An arginine at the start of a lysine-rich helix is the most distinctive feature of this site on the small ribosomal subunit protein uS8 from Candidatus Woesebacteria. Beside it, the same helix offers a leucine and an alanine, and a neighboring strand adds a valine, so the surface mixes positive charge with greasy patches. The binder is a minibinder of 77 residues.

Target sequence: MVGKMLTYPVGDFLVKIKNAVLAGQSNVSVGATREKLAIAKALKEAGFVESQAVAAGKLELKLKFDHKEPVLLDIRLISRPGCRVYLKAADLRKKKGPSIYLLNSSKGVVTSKEALKLKVGGEVIAELW

Starting binder sequence: NIYYEALRAALLENGLEIKNLVIPPDEDDGSPLIYFYAELNGKSIVDFLDLGRPEPEIREGLEEIIERIREFAREAQ

In silico complex, binder last:
Amino acid sequence: MVGKMLTYPVGDFLVKIKNAVLAGQSNVSVGATREKLAIAKALKEAGFVESQAVAAGKLELKLKFDHKEPVLLDIRLISRPGCRVYLKAADLRKKKGPSIYLLNSSKGVVTSKEALKLKVGGEVIAELW
Amino acid sequence: NIYYEALRAALLENGLEIKNLVIPPDEDDGSPLIYFYAELNGKSIVDFLDLGRPEPEIREGLEEIIERIREFAREAQ
Repeated sequence: MVGKMLTYPVGDFLVKIKNAVLAGQSNVSVGATREKLAIAKALKEAGFVESQAVAAGKLELKLKFDHKEPVLLDIRLISRPGCRVYLKAADLRKKKGPSIYLLNSSKGVVTSKEALKLKVGGEVIAELW
Repeated sequence: NIYYEALRAALLENGLEIKNLVIPPDEDDGSPLIYFYAELNGKSIVDFLDLGRPEPEIREGLEEIIERIREFAREAQ
């Protein structure tokens, strides 16, 4: 196996967002794919994204800031190729702390807050602060 | 595209300003979809309709999105 033989476009997308946050930048541009659009929708609904657009095959995100601080502070990848992590709805009810999960569920990509309302579990993509 | 026009009509009938309504190319997945981003009274909604499913499922998805648009419009008043 040489170099980057397995791709993880979802992980790469989330890392790009994290890097923009750390650099104090609000704009992120990636090639548009179904998975990225589903994630972007979930981030928008969670209040982390100010605006977004798809043009010329690119997804353009503008990250939301409140008083010069990004609303989304950090992302930690949970699932990875070859090591997928799943939680049931019951597990989500037990979660403590300020973070939320981003999940790939039967109802689409949702946050742990929305997953609780829908009473679904799923693959835990990432933890978001 | 009949679904594109249905989504456009639903957005406009509910008073939303369409900022983005497209069928983007999928870089890693050939399944087509209709993506939109729209605004009303300083609030925004984003969604997409998956066109790569059997037609009854596409119609069900369209109906769900239209209901989301109507609910959004009611809440954004």

On the target, the helix contributes Arg34, Glu35, Leu37, Ala38, Lys41, Lys44 and Glu45, and the strands contribute Gln52, Ala53 and Val54. Thr33 and Gly57 lie in loops. The binder meets this surface mainly with three strands. In the starting model, its Leu33, Tyr35 and Phe48 all reach target Leu37, while Asp47 and Asp50 pair with target Lys41 and Arg34. Both the structures and the changes in binding described here are computed predictions; nothing has been measured at the bench.

Each candidate below carries one replacement in the template, the best-ranked design so far.

**Candidate 1: Pro24His**

Pro24 sits on the binder's first strand and rests against target Val54. The replacement puts a polar aromatic ring there. It is predicted to be helpful, and the new design becomes the template. His24 reaches target Ala32 and Gly57 as well as Val54, and the wider contact of the ring probably contributes. Nearby, binder Asp26 gains a salt bridge with target Arg34, and the Glu27 side chain hydrogen-bonds to the backbone of target Gly31. Pro25 loses its contact with Gly57, and Tyr37 its contact with Lys44.

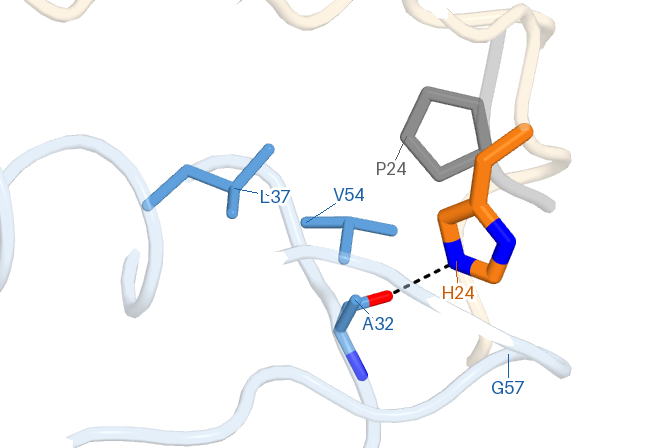
Close-up of Pro24His, with the old side chain gray, the new one orange, and target residues Ala32, Leu37, Val54 and Gly57 blue. Dashes in these pictures mark polar contacts in a single prediction; the discussion ignores those that don't recur across predictions.

**Candidate 2: Asp47Ser**

Asp47, on the third strand, lies against target Lys41 and forms a salt bridge with it. Serine is smaller and uncharged. This candidate ranks worse, so the template stands. Ser47 still touches Lys41, but the salt bridge is gone, and so is the hydrogen bond from Glu27 to target Gly31. Losing a negative charge opposite a lysine is the likely reason.

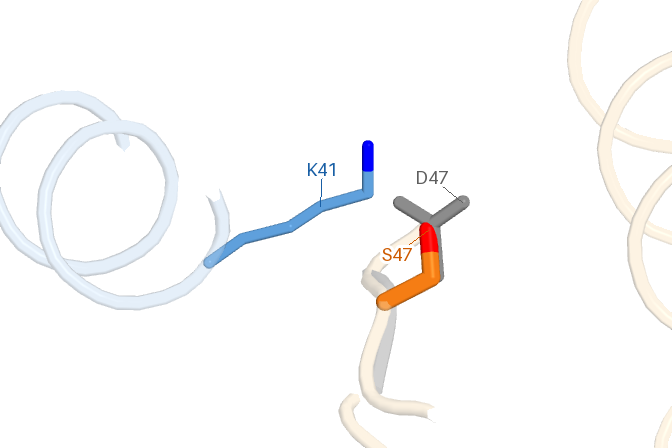
Close-up of Asp47Ser, with target residue Lys41 drawn.

**Candidate 3: Leu33Ala**

On the second strand, Leu33 covers part of target Arg34. Alanine keeps the apolar character but removes most of the bulk. Predicted binding is far weaker, and the template is kept. Ala33 still touches Arg34, yet the whole binder shifts: Val22 and His24 both lose target Val54, and Asn20 exchanges Ala53 for Val54. The lost bulk may leave the strand poorly anchored.

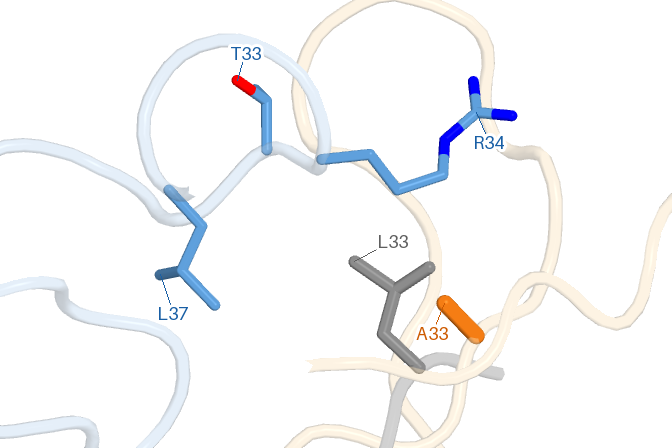
Close-up of Leu33Ala, with target residues Thr33, Arg34 and Leu37 drawn.

**Candidate 4: Val46Gln**

Val46 lies on the third strand, against target Lys41, Lys44 and Gln52. Glutamine is longer and polar. The replacement is expected to reduce affinity and is not carried forward. Gln46 keeps all three contacts and adds a side-chain hydrogen bond to the backbone of Lys41, so the contacts alone do not explain the loss. One possibility is that a longer, polar side chain costs more to place here than its new bond returns.

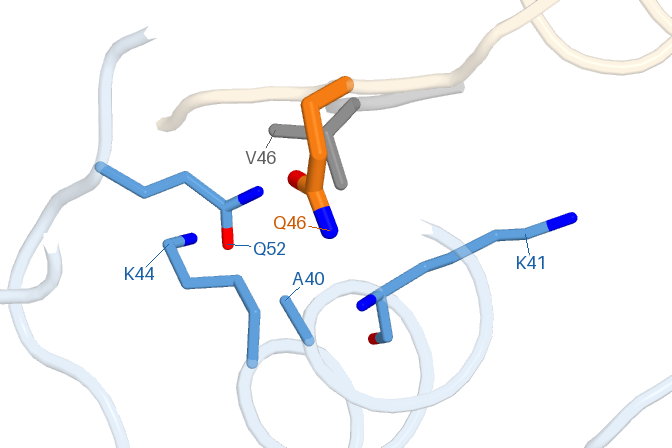
Close-up of Val46Gln, with target residues Ala40, Lys41, Lys44 and Gln52 drawn.

**Candidate 5: Leu33Asp**

The second-strand position facing target Arg34 is tried again, this time with an acid in place of Leu33. On charge alone, the pairing looks attractive. In silico, however, the candidate underperforms the template by a wide margin and is dropped. Asp33 does form a salt bridge with Arg34, but the binder shifts, and Val22 and His24 again lose target Val54. The new charge apparently does not make up for the missing apolar bulk.

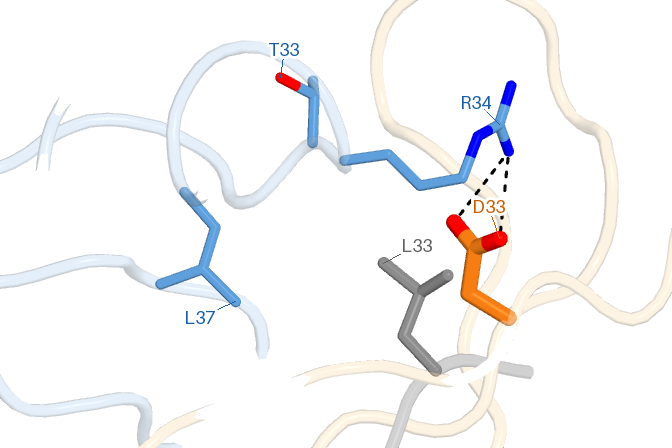
Close-up of Leu33Asp, with target residues Thr33, Arg34 and Leu37 drawn.

**Candidate 6: Ile45Tyr**

Ile45 is on the third strand and has no steady contact with the target. Tyrosine is larger and carries a hydroxyl. The replacement is predicted to be strongly harmful, and the template does not change. Tyr45 only grazes target Lys41. Meanwhile two salt bridges disappear: binder Asp47 with target Lys41, and binder Arg68 with target Glu45. The larger ring may disturb this charged neighborhood.

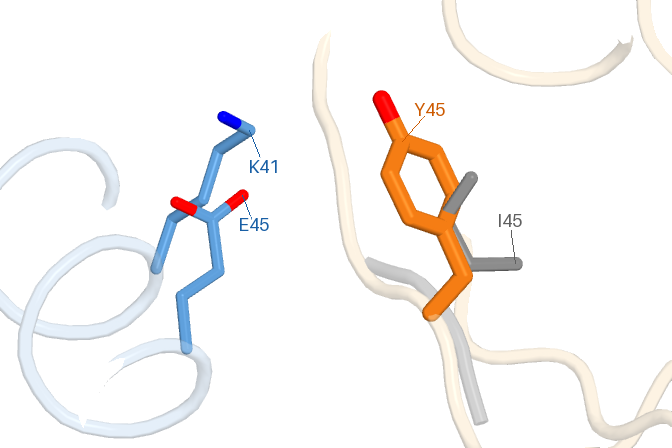
Close-up of Ile45Tyr, with target residues Lys41 and Glu45 drawn.

**Candidate 7: Tyr37Asn**

Tyr37, on the second strand, lies against target Ser51 and Gln52. Asparagine is much smaller and has no ring. The change is predicted to be harmless, with a ranking about level with the template, which is retained. Asn37 replaces the packing with a side-chain hydrogen bond to the backbone of Gln52. That polar contact may offset the lost ring at this polar edge.

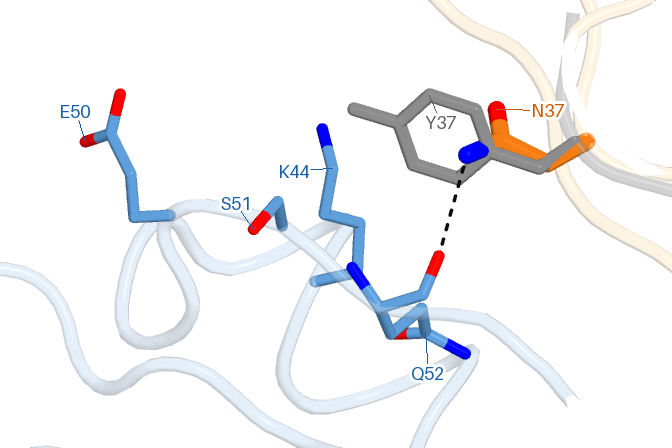
Close-up of Tyr37Asn, with target residues Lys44, Glu50, Ser51 and Gln52 drawn.

**Candidate 8: Tyr35Phe**

Tyr35, in the middle of the second strand, packs against target Leu37, Ala53 and Val54 and hydrogen-bonds to Gln52. Phenylalanine keeps the ring but drops the hydroxyl, and the hydrogen bond with it. Predicted binding is stronger, and Phe35 enters the template. The ring holds its three apolar contacts and now rests against Gln52 too. In such greasy surroundings, a ring without a polar group to satisfy is probably the better fit.

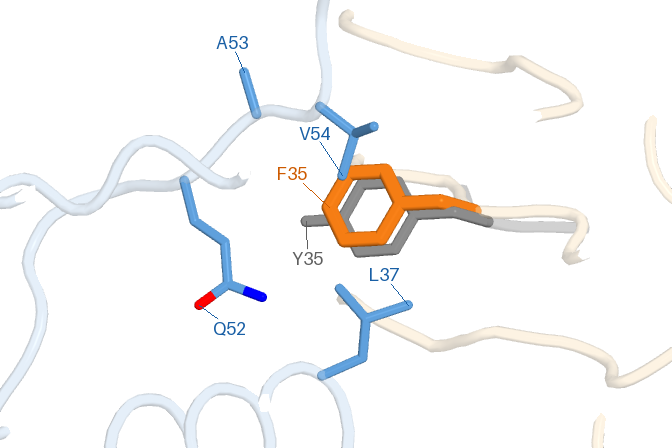
Close-up of Tyr35Phe, with target residues Leu37, Gln52, Ala53 and Val54 drawn.

**Candidate 9: Asp28Glu**

Asp28 is in the loop after the first strand, where it touches target Thr33. Glutamate has the same charge on a longer side chain. The candidate ranks about even with the template, which remains in place. Glu28 gives up Thr33 and sits near target Glu35, a like charge. Neither change seems to weigh much in the prediction.

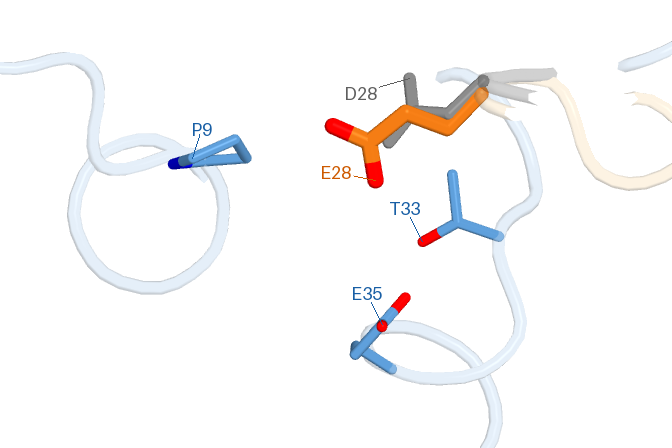
Close-up of Asp28Glu, with target residues Pro9, Thr33 and Glu35 drawn.

**Candidate 10: Val46Tyr**

This replacement returns to Val46, which still lies against target Lys41, Lys44 and Gln52, and installs a large aromatic side chain. Affinity is expected to fall sharply, and the template is unaltered. Tyr46 loses Lys44 but reaches Leu37 and Ala40, and its side chain hydrogen-bonds to the backbone of Leu37. The contact list looks richer, so it does not account for the result; tyrosine may simply be too large here.

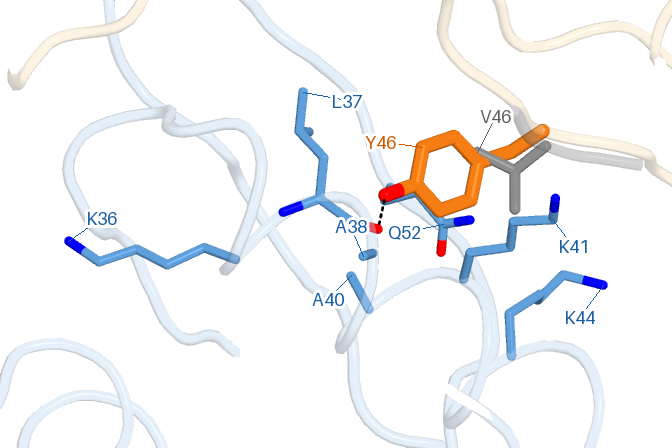
Close-up of Val46Tyr, with target residues Lys36, Leu37, Ala38, Ala40, Lys41, Lys44 and Gln52 drawn.

**Candidate 11: Phe48Ile**

Phe48, on the third strand, covers target Arg34, Leu37 and Ala38. Isoleucine is also apolar but smaller and not aromatic. It ranks worse, and Phe48 stays. Ile48 keeps Leu37 and picks up Lys41, but loses Arg34 and Ala38. The smaller side chain probably covers this part of the helix less well.

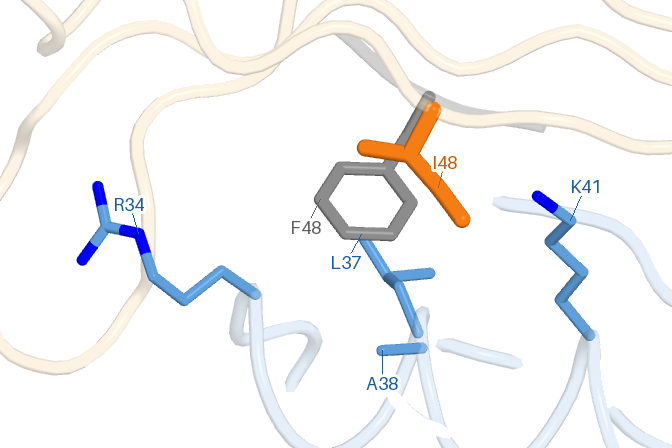
Close-up of Phe48Ile, with target residues Arg34, Leu37, Ala38 and Lys41 drawn.

**Candidate 12: Glu27Ile**

Glu27, in the loop after the first strand, touches target Gly31, and its backbone hydrogen-bonds to the backbone of Ala32. Isoleucine swaps the charge for a branched apolar side chain. Predicted binding is essentially unchanged, so the template carries on. Ile27 adds contacts with Ala32, Thr33 and Gly57 and keeps the backbone bond. Why the extra packing brings no gain is not evident from the contacts.

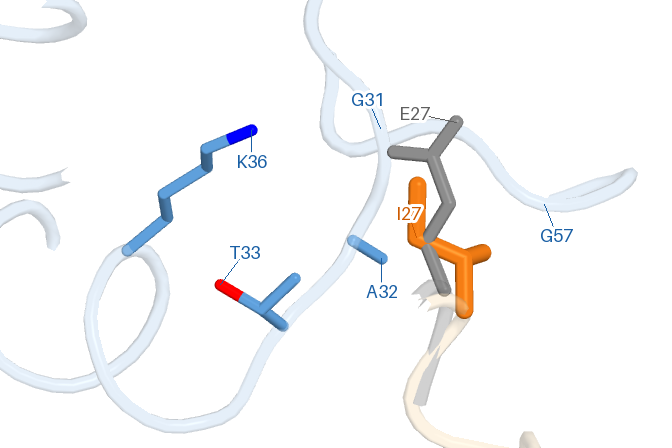
Close-up of Glu27Ile, with target residues Gly31, Ala32, Thr33, Lys36 and Gly57 drawn.

**Candidate 13: Asp50Glu**

Asp50, on the third strand, forms a salt bridge with target Arg34. Glutamate keeps the charge and lengthens the side chain. The replacement is predicted to be neutral, and Asp50 is retained. Glu50 preserves the salt bridge, which likely explains the tie. Elsewhere, side chains of the binder gain hydrogen bonds to the target backbone: His24 to Ala32, and Tyr37 to Glu50.

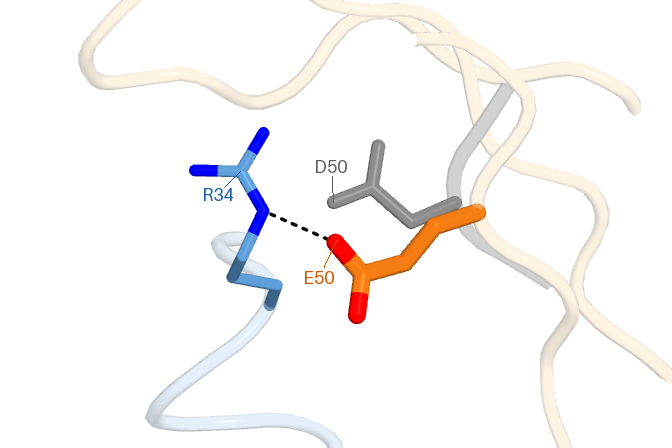
Close-up of Asp50Glu, with target residue Arg34 drawn.

**Candidate 14: His24Phe**

First-strand residue His24 now rests against target Val54 alone. Phenylalanine offers a ring of similar shape without the polar nitrogens. The candidate outperforms the template in silico and takes its place. Phe24 packs against both Ala32 and Val54, and a fully apolar ring probably suits these two small apolar residues better.

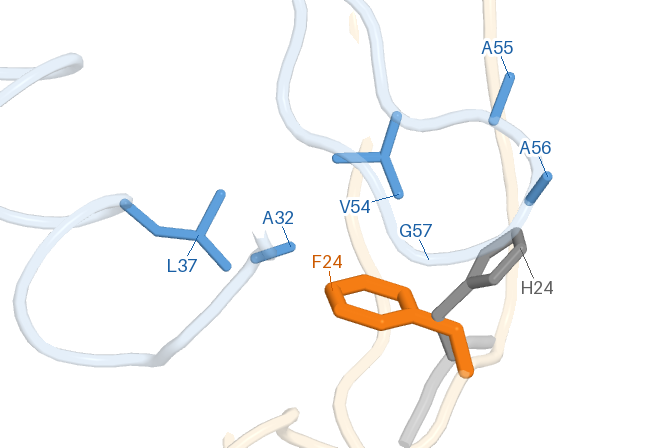
Close-up of His24Phe, with target residues Ala32, Leu37, Val54, Ala55, Ala56 and Gly57 drawn.

**Candidate 15: Glu27Gln**

In the loop, Glu27 still touches target Gly31 and shares a backbone hydrogen bond with Ala32. Glutamine is nearly the same size but neutral. It ranks on a par with the template, which is unchanged. Gln27 adds contact with Ala32 and keeps the backbone bond, so the charge appears to matter little here.

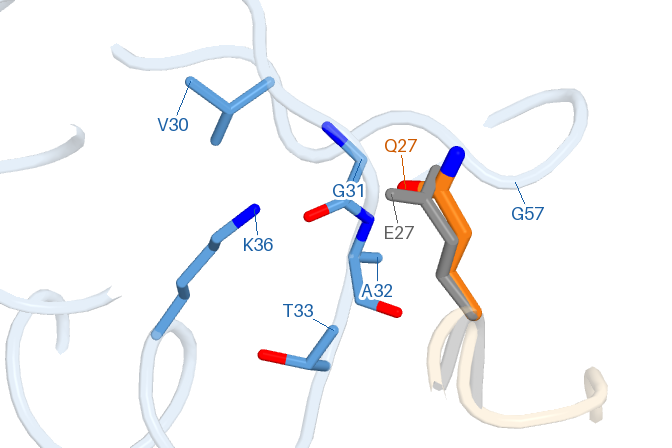
Close-up of Glu27Gln, with target residues Val30, Gly31, Ala32, Thr33, Lys36 and Gly57 drawn.

**Candidate 16: Pro25Trp**

Pro25, near the end of the first strand, makes only marginal contact with target Ala32. Tryptophan is far larger. Even so, no real change in binding is predicted, and Pro25 remains. Trp25 also does little more than graze Ala32, although neighboring Phe24 gains contact with Leu37. The big ring probably finds little target surface to cover.

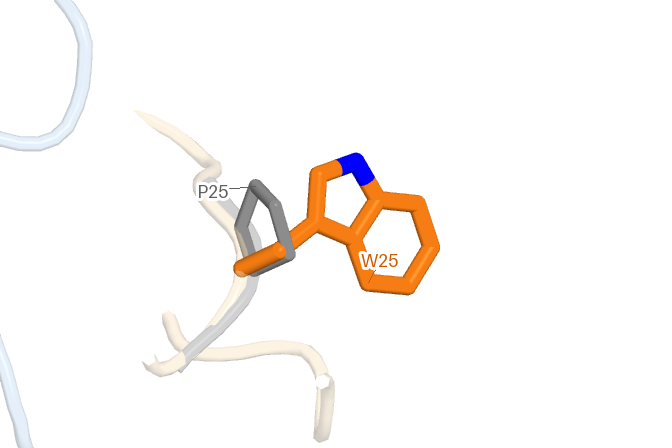
Close-up of Pro25Trp, with no target residue near enough to be drawn.

**Candidate 17: Asp29Arg**

Asp29, in the loop, forms a salt bridge with target Arg34. Arginine reverses the charge. The replacement nevertheless ranks about the same, and the template holds. Arg29 barely meets Arg34, binder Asp26 loses its own salt bridge there, and binder Arg53 comes close to the same like charge. Leu33 gains target Thr33. The contacts suggest a penalty that the prediction does not show, and the reason is unclear.

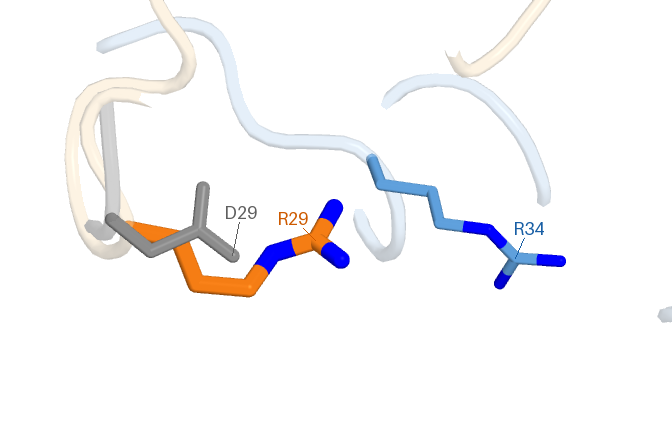
Close-up of Asp29Arg, with target residue Arg34 drawn.

**Candidate 18: Glu27Leu**

Leucine now replaces Glu27, whose contacts are still target Gly31 and the backbone bond to Ala32. The outcome is predicted to be neutral, and Glu27 stays. Leu27 keeps both contacts, and Phe24 reaches Leu37. The preserved backbone bond may be what counts most at this position.

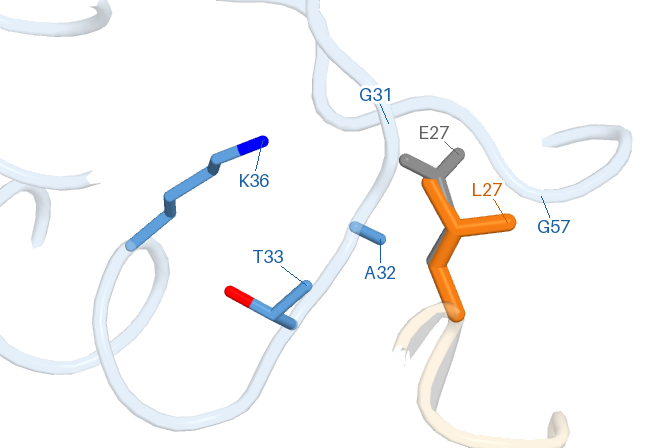
Close-up of Glu27Leu, with target residues Gly31, Ala32, Thr33, Lys36 and Gly57 drawn.

**Candidate 19: Asp29Gln**

Asp29 and its salt bridge with target Arg34 are tested once more, with a neutral side chain. The ranking is again level with the template, which is not replaced. Gln29 only brushes Arg34, and binder Asp28 no longer sits near the like charge of target Glu35. Binder Asp26 and Asp50 also pair with Arg34, which may make this salt bridge expendable.

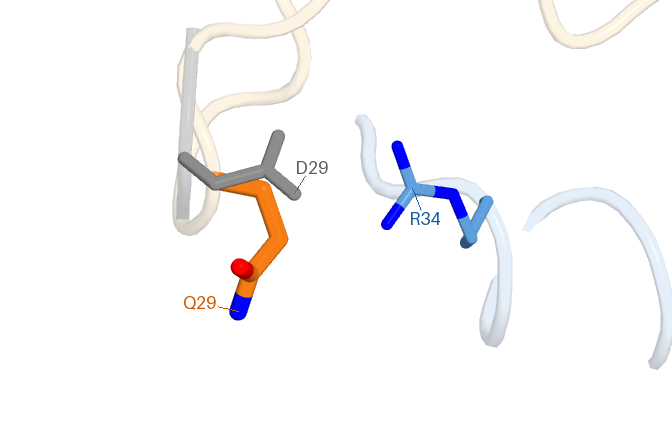
Close-up of Asp29Gln, with target residue Arg34 drawn.

**The best design and what the site wants**

The overall best is the template after candidate 14. It differs from the start by Pro24Phe, reached through histidine, and Tyr35Phe, and it ranks far better.

Final binder sequence: NIYYEALRAALLENGLEIKNLVIFPDEDDGSPLIFFYAELNGKSIVDFLDLGRPEPEIREGLEEIIERIREFAREAQ

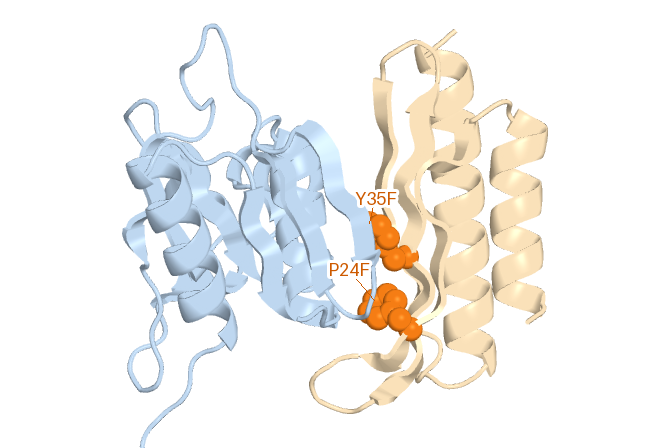
The whole final complex, with the target pale blue, the binder pale orange, and the side chains that differ from the start shown as orange spheres.

The predictions favor a binder that covers the apolar patches with well-fitted side chains and sets acids against the basic residues. Position 24 favors an aromatic ring, phenylalanine over histidine, against target Ala32 and Val54. Position 35 favors phenylalanine over tyrosine, beside Leu37, Ala53 and Val54. Leucine at 33 looks essential among the residues tried, since neither alanine nor aspartate replaces it. Phenylalanine at 48 is preferred to isoleucine, and compact valine at 46 to glutamine or tyrosine.

For charge, aspartate at 47 is favored over serine opposite Lys41, and either acid serves at 50 opposite Arg34. Positions 25, 27, 28, 29 and 37 tolerate the replacements tried, so they leave room for other design needs.

What to avoid is trading apolar bulk at 33 for a salt bridge, enlarging 46, or placing tyrosine at 45. A longer list of contacts is no guarantee either: several replacements gain contacts without any predicted benefit.